# A minibinder for an IS200/IS605 family transposase

The target is an IS200/IS605 family transposase from Chloroflexota, possibly a single domain of it.

Target sequence: MSFWRTYYHIVWATKNRAPLIKAEFEATLYQYLVFKAQSLETRIYAINGWFDHVHIVGAIPPKHAVAHVVKQLKGASTHYLNHVVQVPDKFAWQRGYGVFTLGERQRANAEAYVAQQKQHHMQQTVNAWLERTDAFDEGPPDAGLLPENMAGRPLHVKEPAWLYDLIGDGIPF

Starting binder: MSSAEEAARRFLESLEKLSEEELEELRREGAGTLILVVTKEELEEVKRAAEKYPIPKKISVSYSRKRGLYQVQISI

A model of the two together, with the target as the first chain:
């Protein structure tokens, strides 16, 4: 394979969503994630977050599983913060992550969303779909394939209307 | 306009909509940092865009010669 354009919006949270990403090392954490991603042949375009999670827009080669890249980034950054930076409190990530694929136009919109993380959280304008990091991975629902007797969980999720705004034509301006 | 320039504008515009109290909370609790990884042309676009916003911020740039890309950090 010689040509690929496989973009993702990726999100994962701190252990128990504790506010572990502190001002004194937020930038160091992001810098390290960008550095580590390059050893995984992964190009990060944008990284931002909140006290308890990070958002990444990146490109991952088709030959690498997204789950593997995320696992390596989470593990390496935990080790780096605890043992090299030696942050005051033990740093840990929560199991699980959220991921969406992006087309080229969607990548720009995802970068804009990621850039506005601080405002979204301060003013409660977050996109709940893009913030999802549940440890249980159900994937998109299969029409009628999941048994109705599965423990009361939703068997499918209707896509929110705002998702189409992220896929829409043109850059907002 | 590149997607990096747009992301930088959105970051700074969104912070300008916050009150001074909200901004100080970000500085105290979470530092308000965005990182973009960009080409040389995109770097210049990001820097020019950021200059249009009076909100106090720091822009730090590092370059990877082996990778040919710039890491741009914008912090409040």
């Amino acid at each position: 394979m010689s040509f690929w354009r496989t973009y993702y919006h990726i999100v994962w949270a701190t252990k128990n969503r504790a506010p572990l990403i502190k001002a004194e090392f937020e930038a160091t954490l992001y810098q390290y994630l960008v550095f580590k991603a390059q050893s995984l042949e992964t190009r990060i375009y944008a990284i931002n977050g909140w006290f308890d999670h990070v958002h990444i827009v990146g490109a991952i080669p088709p030959k690498h599983a997204v789950a593997h890249v995320v696992k390596q980034l989470k593990g390496a950054s935990t080790h780096y913060l605890n043992h090299v930076v030696q942050v005051p409190d033990k740093f840990a990530w929560q199991r699980g992550y959220g991921v969406f694929t992006l087309g080229e136009r969607q990548r720009a919109n995802a970068e804009a969303y990621v850039a506005q993380q601080k405002q979204h959280h301060m003013q409660q304008t977050v996109n709940a779909w893009l913030e999802r990091t549940d440890a249980f991975d159900e994937g998109p629902p299969d029409a009628g394939l999941l048994p109705e007797n599965m423990a009361g969980r939703p068997l499918h999720v209707k896509e929110p209307a705002w998702l189409y705004d992220l896929i829409g034509d043109g850059i907002p301006f | 306009m590149s997607s990096a320039e747009e992301a930088a504008r959105r970051f700074l515009e969104s912070l300008e909509k916050l009150s001074e109290e909200e901004l100080e909370e970000l500085r105290r609790e979470g530092a308000g940092t965005l990182i973009l990884v960009v080409t040389k042309e995109e770097l210049e676009e990001v820097k020019r865009a950021a200059e249009k916003y009076p909100i106090p911020k720091k822009i730090s740039v590092s370059y990877s010669r082996k990778r040919g890309l710039y890491q741009v950090q914008i912090s409040i």

All structures and binding changes described here are computed predictions, not measurements.

## Helix 1 and the loop before strand 1

The first variant makes the swap R10→A in binder helix 1, where the arginine rests against target Q116. As far as predicted binding goes, the swap is beneficial. A10 keeps that contact and adds target A112, which suggests that a small side chain fits better against this target helix. The variant replaces the starting binder as the reference, the best design so far, on which new swaps are made and judged.

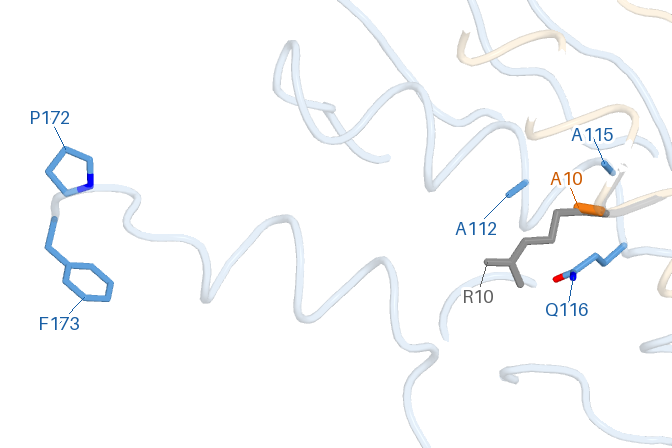
R10→A near target A112, A115 and Q116, with the old side chain gray, the new one orange and target residues blue. In every panel, a dashed line is a polar contact in that particular model; the text goes by what most predictions agree on, which may be fewer bonds.

G32→Y alters a binder loop residue whose backbone hydrogen-bonds to target E26. Here the prediction is that binding holds, and the reference stays. Y32 preserves that bond, touches target A23 and hydrogen-bonds to its backbone. There appears to be room for a ring, though the extra contacts bring no clear gain.

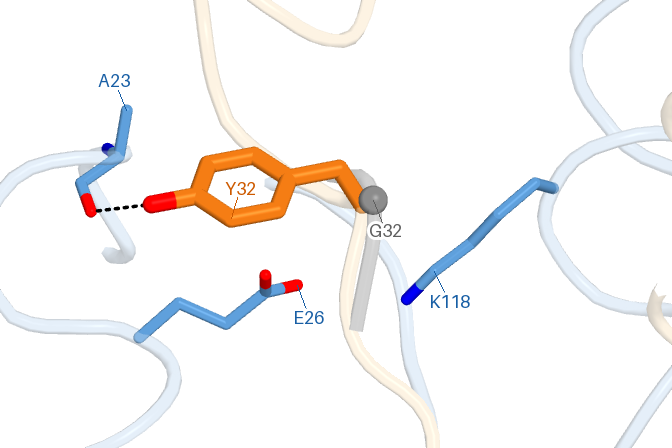
G32→Y beside target A23, E26 and K118.

The next variant combines S14→M, R27→K and A31→M. Binder S14 meets target Q116 and Q119, R27 in helix 2 grazes target A23, and A31 in the loop sits against target W50, F51 and K118, with a backbone hydrogen bond to K118. The combination greatly weakens modelled binding and is discarded. M14 trades target Q116 for K118, K27 makes no lasting contact, and M31 reaches target I21 and E26 but loses the backbone bond. Binder K17 and L18 also lose contact with target Q123. The methionines may push the binder out of place, but no single swap can be blamed.

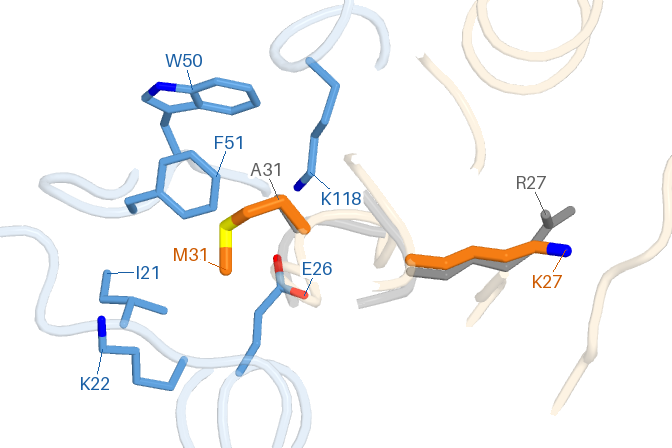
A31→M and R27→K, with target I21, E26, W50, F51 and K118.

## The strands

V37→K falls in binder strand 1. The valine touches target V34 and I44, while its backbone hydrogen-bonds to target R43 and Y45. The calculation places this variant far below the reference, and it is dropped. No reliable bound arrangement emerges. Probably a long, charged side chain suits this hydrophobic spot poorly and unsettles the pairing of binder and target strands.

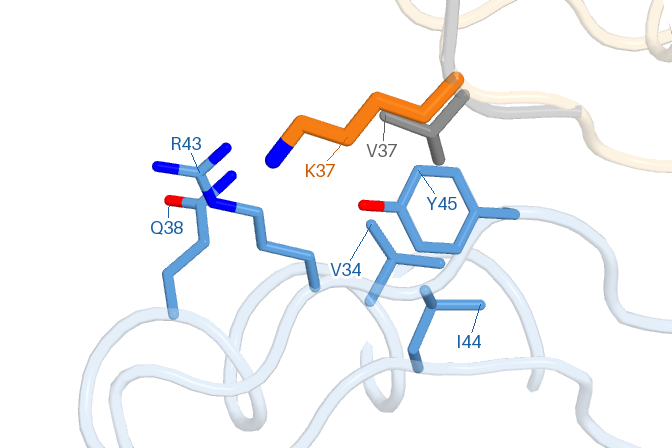
V37→K near target V34, R43, I44 and Y45.

In binder strand 3, L69→W replaces a leucine lying against target R43. The swap is expected to weaken binding, so leucine stays. W69 adds contact with target Q38, and binder R67 shifts its hydrogen bond from the backbone of target T42 to that of Q38. The bulky ring may be displacing its neighbor.

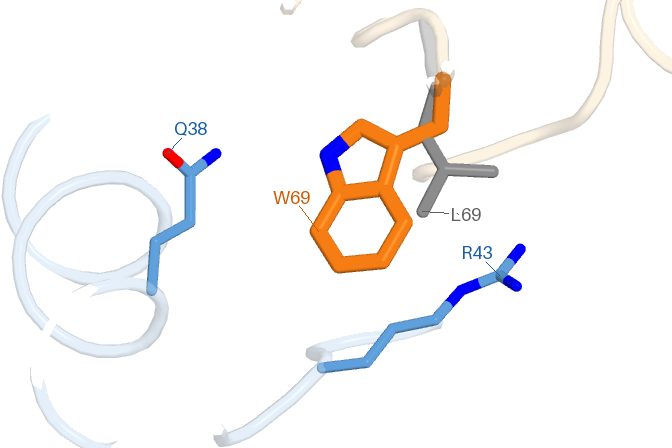
L69→W beside target Q38 and R43.

## The two helices

E25→F changes a glutamate in binder helix 2 that touches target M122. For predicted binding the swap is favorable, and this variant becomes the reference. F25 contacts both M122 and target F51, while target K118 exchanges its contact with binder L26 for one with binder F11. An aromatic ring likely covers this hydrophobic patch better than a carboxylate can.

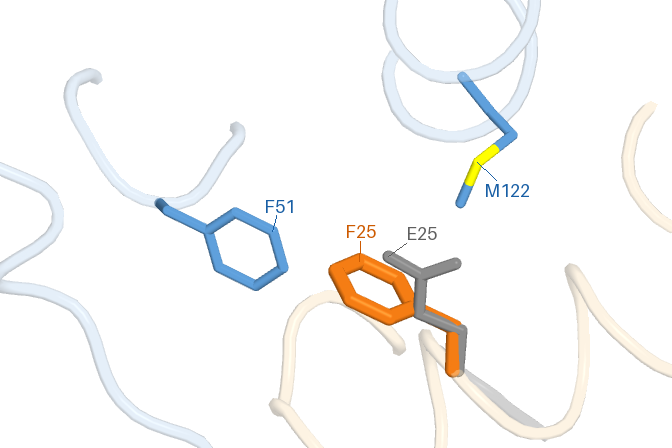
E25→F with target F51 and M122.

E29→K reverses a charge further along helix 2, where the glutamate leans on target F51 and forms a backbone-to-backbone hydrogen bond with target A23. Modelled binding holds steady, and the reference is unchanged. K29 keeps both interactions, presumably because neither depends on the charged tip.

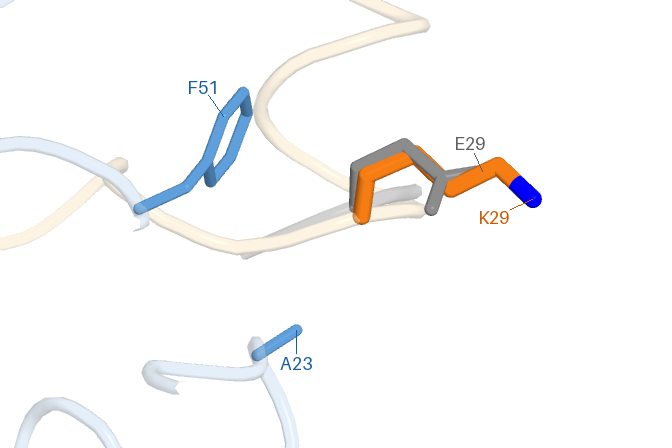
E29→K beside target A23 and F51.

Another variant joins A7→K, R28→I and L69→F. Binder A7 lies against target E111, R28 brushes target A23, and L69 meets target R43. These swaps sharply weaken predicted binding, and none is kept. The model finds no dependable placement for the binder. Crowding at position 7 or 69 is plausible, the latter echoing L69→W, but the effects cannot be separated.

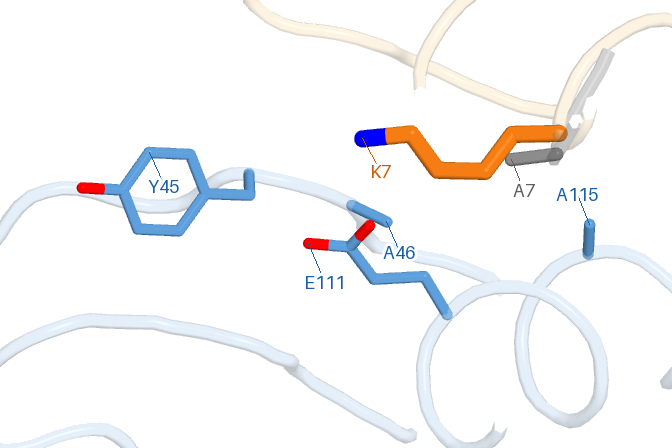
A7→K near target Y45, A46, E111 and A115.

E29→R returns to the binder glutamate that contacts target A23 and F51. The computed comparison puts it level with the reference, which stands. R29 retains both contacts and hydrogen-bonds to the backbone of target P19, but its positive charge approaches that of target K22, and binder F11 loses target K118. Gains and costs may cancel; as with lysine, charge here seems to matter little overall.

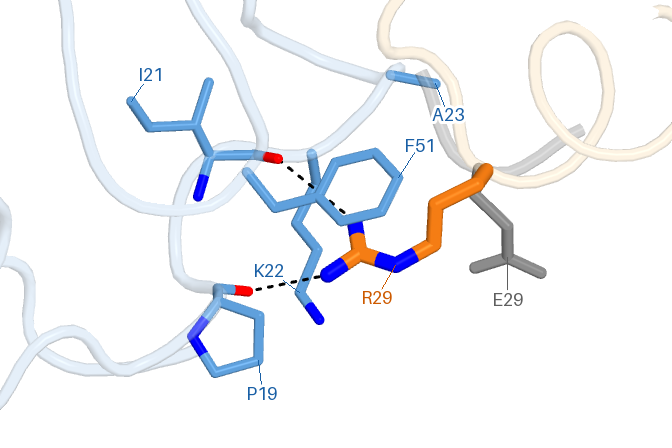
E29→R with target P19, K22, A23 and F51.

E6→A shortens a residue in binder helix 1 that only skims target A108. The swap is expected to leave binding as it is and is not adopted. A6 makes no persistent target contact, and the glutamate apparently had little to lose.

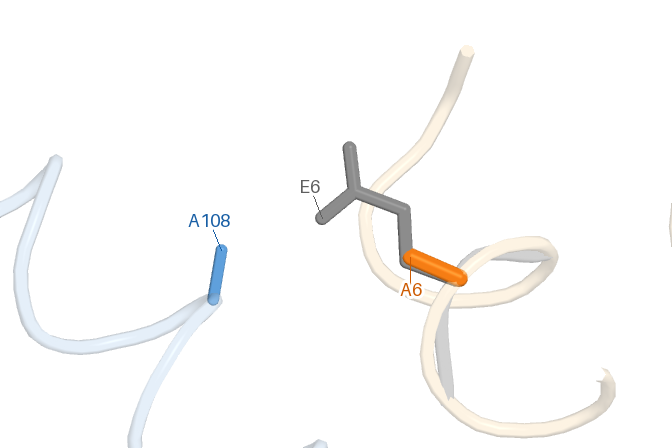
E6→A near target A108.

## The loop, strand 1 and their surroundings

A7→I, G30→Q and E42→V come together. Binder A7 contacts target E111, the loop residue G30 lightly touches target K22, A23, E26 and F51, and E42 in helix 3 grazes target R43. In terms of predicted binding, the set is strongly detrimental and is abandoned. I7 still meets E111, and V42 has no stable partner. Q30 hydrogen-bonds to target E26, K118 and the W50 backbone, yet helix 1 loses contacts with target A108, Q116 and K118. The larger residue at position 7 may lever that helix away, although this variant cannot isolate the cause.

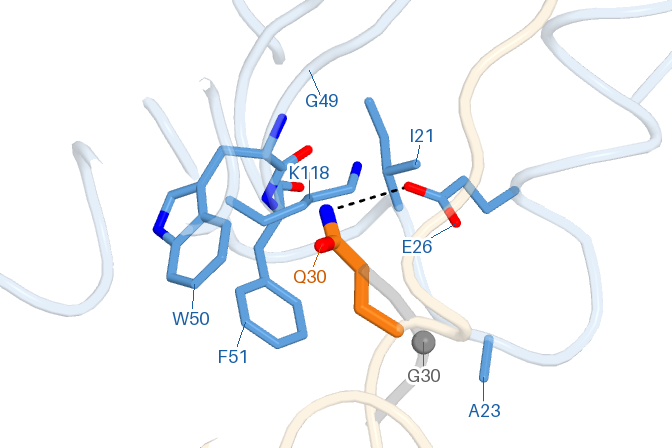
G30→Q among target E26, W50, F51 and K118.

A31→S adds a hydroxyl to the binder residue nestled against target W50, F51 and K118. In the model, binding improves, making this the new reference. S31 keeps those neighbors and hydrogen-bonds to target E26, K118 and the G49 backbone, while binder E22 gains a bond to target Q123. Serine probably satisfies the polar groups here while adding very little bulk.

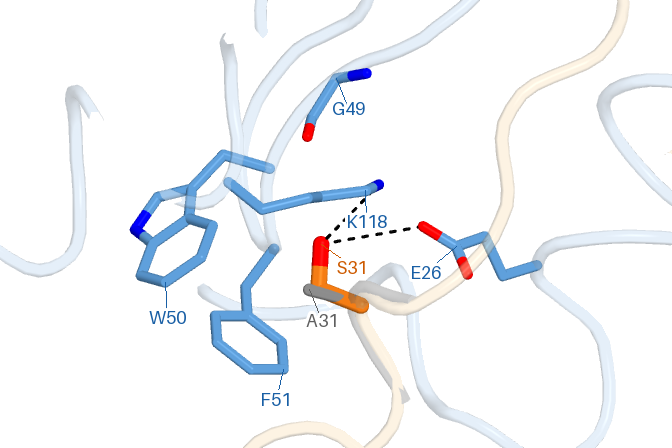
A31→S among target E26, G49, W50, F51 and K118.

The next variant carries E6→R, L34→F and R67→T. Binder E6 now has no regular contact, and L34 in strand 1 touches target N48 and A115. R67, in a loop, meets target Q38 and R43 and hydrogen-bonds to the target T42 backbone. Together the swaps strengthen predicted binding, and all three enter the reference. R6 hydrogen-bonds to target N109, F34 extends its contacts to target A46, I47 and V114, and T67 retains only Q38. Binder S31 gains backbone bonds to target E26 and K118, though binder T33 gives up a bond to E26. Fuller packing by F34 and the reach of R6 are both plausible contributors, but neither is tested alone.

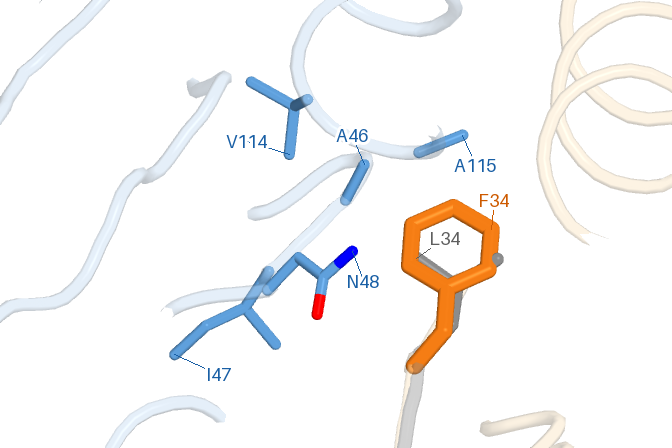
L34→F with target A46, I47, N48, V114 and A115.

G30→L, I35→L and S64→V form another set. Binder G30 brushes the target around E26 and F51, and S64 in strand 2 skims target Q38. Binder I35 lies against target Y30, Q31 and I47, pairing with the I47 backbone. The prediction puts the variant on a par with the reference, which is retained. L35 preserves the pairing and exchanges target Q31 for V34, while V64 remains peripheral. L30 gains contacts including target I21, W50 and K118, but binder S31 loses its bond to target G49. The loop seems to trade one interaction for another.

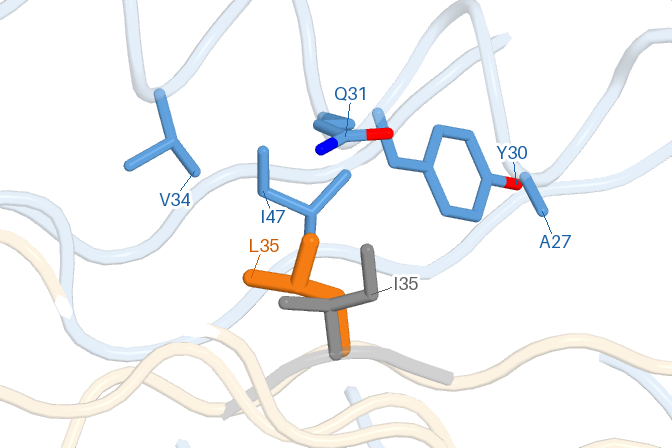
I35→L near target Y30, Q31, V34 and I47.

I35→R puts a charge on that same strand residue, which contacts target Y30, Q31 and I47. It is expected to weaken binding severely and is rejected. The binder has no trustworthy modelled position. Since leucine is tolerated, at least alongside other swaps, the site probably requires hydrophobic character more than one exact shape.

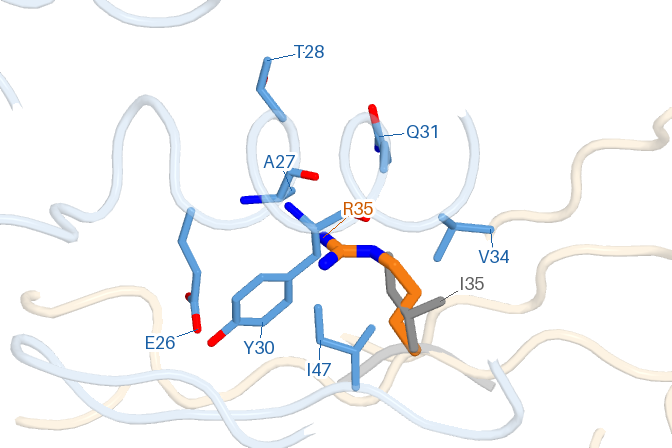
I35→R laid onto the earlier design's pose, near target Y30, Q31, V34 and I47.

## The assembled interface

The best design carries E6→R, R10→A, E25→F, A31→S, L34→F and R67→T. It is predicted to bind far better than the starting binder, and its interface is modelled with confidence.

Final binder: MSSAERAARAFLESLEKLSEEELEFLRREGSGTFILVVTKEELEEVKRAAEKYPIPKKISVSYSRKTGLYQVQISI

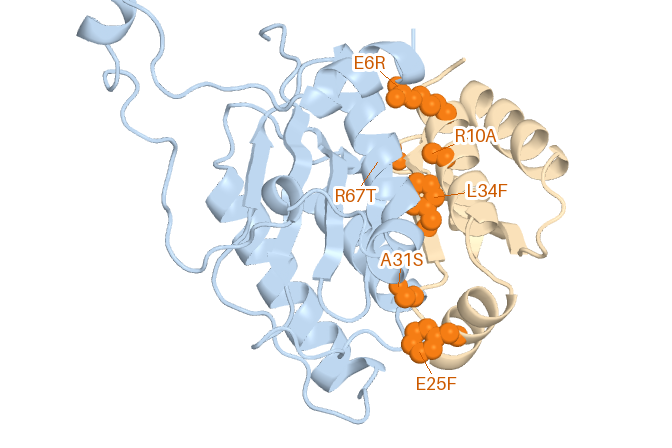
The whole final complex, with the target pale blue, the binder pale orange and side chains that differ from the start as orange spheres.

The predictions favor a binder whose strand 1 pairs with the target backbone at Y45 and I47, with hydrophobic side chains at binder positions 35 and 37. A long, positive residue at either is very costly. Binder F34, R6 and T67 are favored as a group.

Elsewhere, the models prefer a small residue at binder position 10, facing target A112 and Q116, and an aromatic ring at 25, covering target F51 and M122. Position 31 suits a small hydrogen-bonding side chain near target E26, G49 and K118. Position 29 accepts either charge, and 32 tolerates tyrosine.

Tryptophan at binder position 69 is best avoided. Enlarging position 7 also deserves caution, although that evidence comes only from combined swaps. Throughout, added contacts alone do not ensure better predicted binding, so a new side chain should be judged together with the neighboring interactions it disturbs.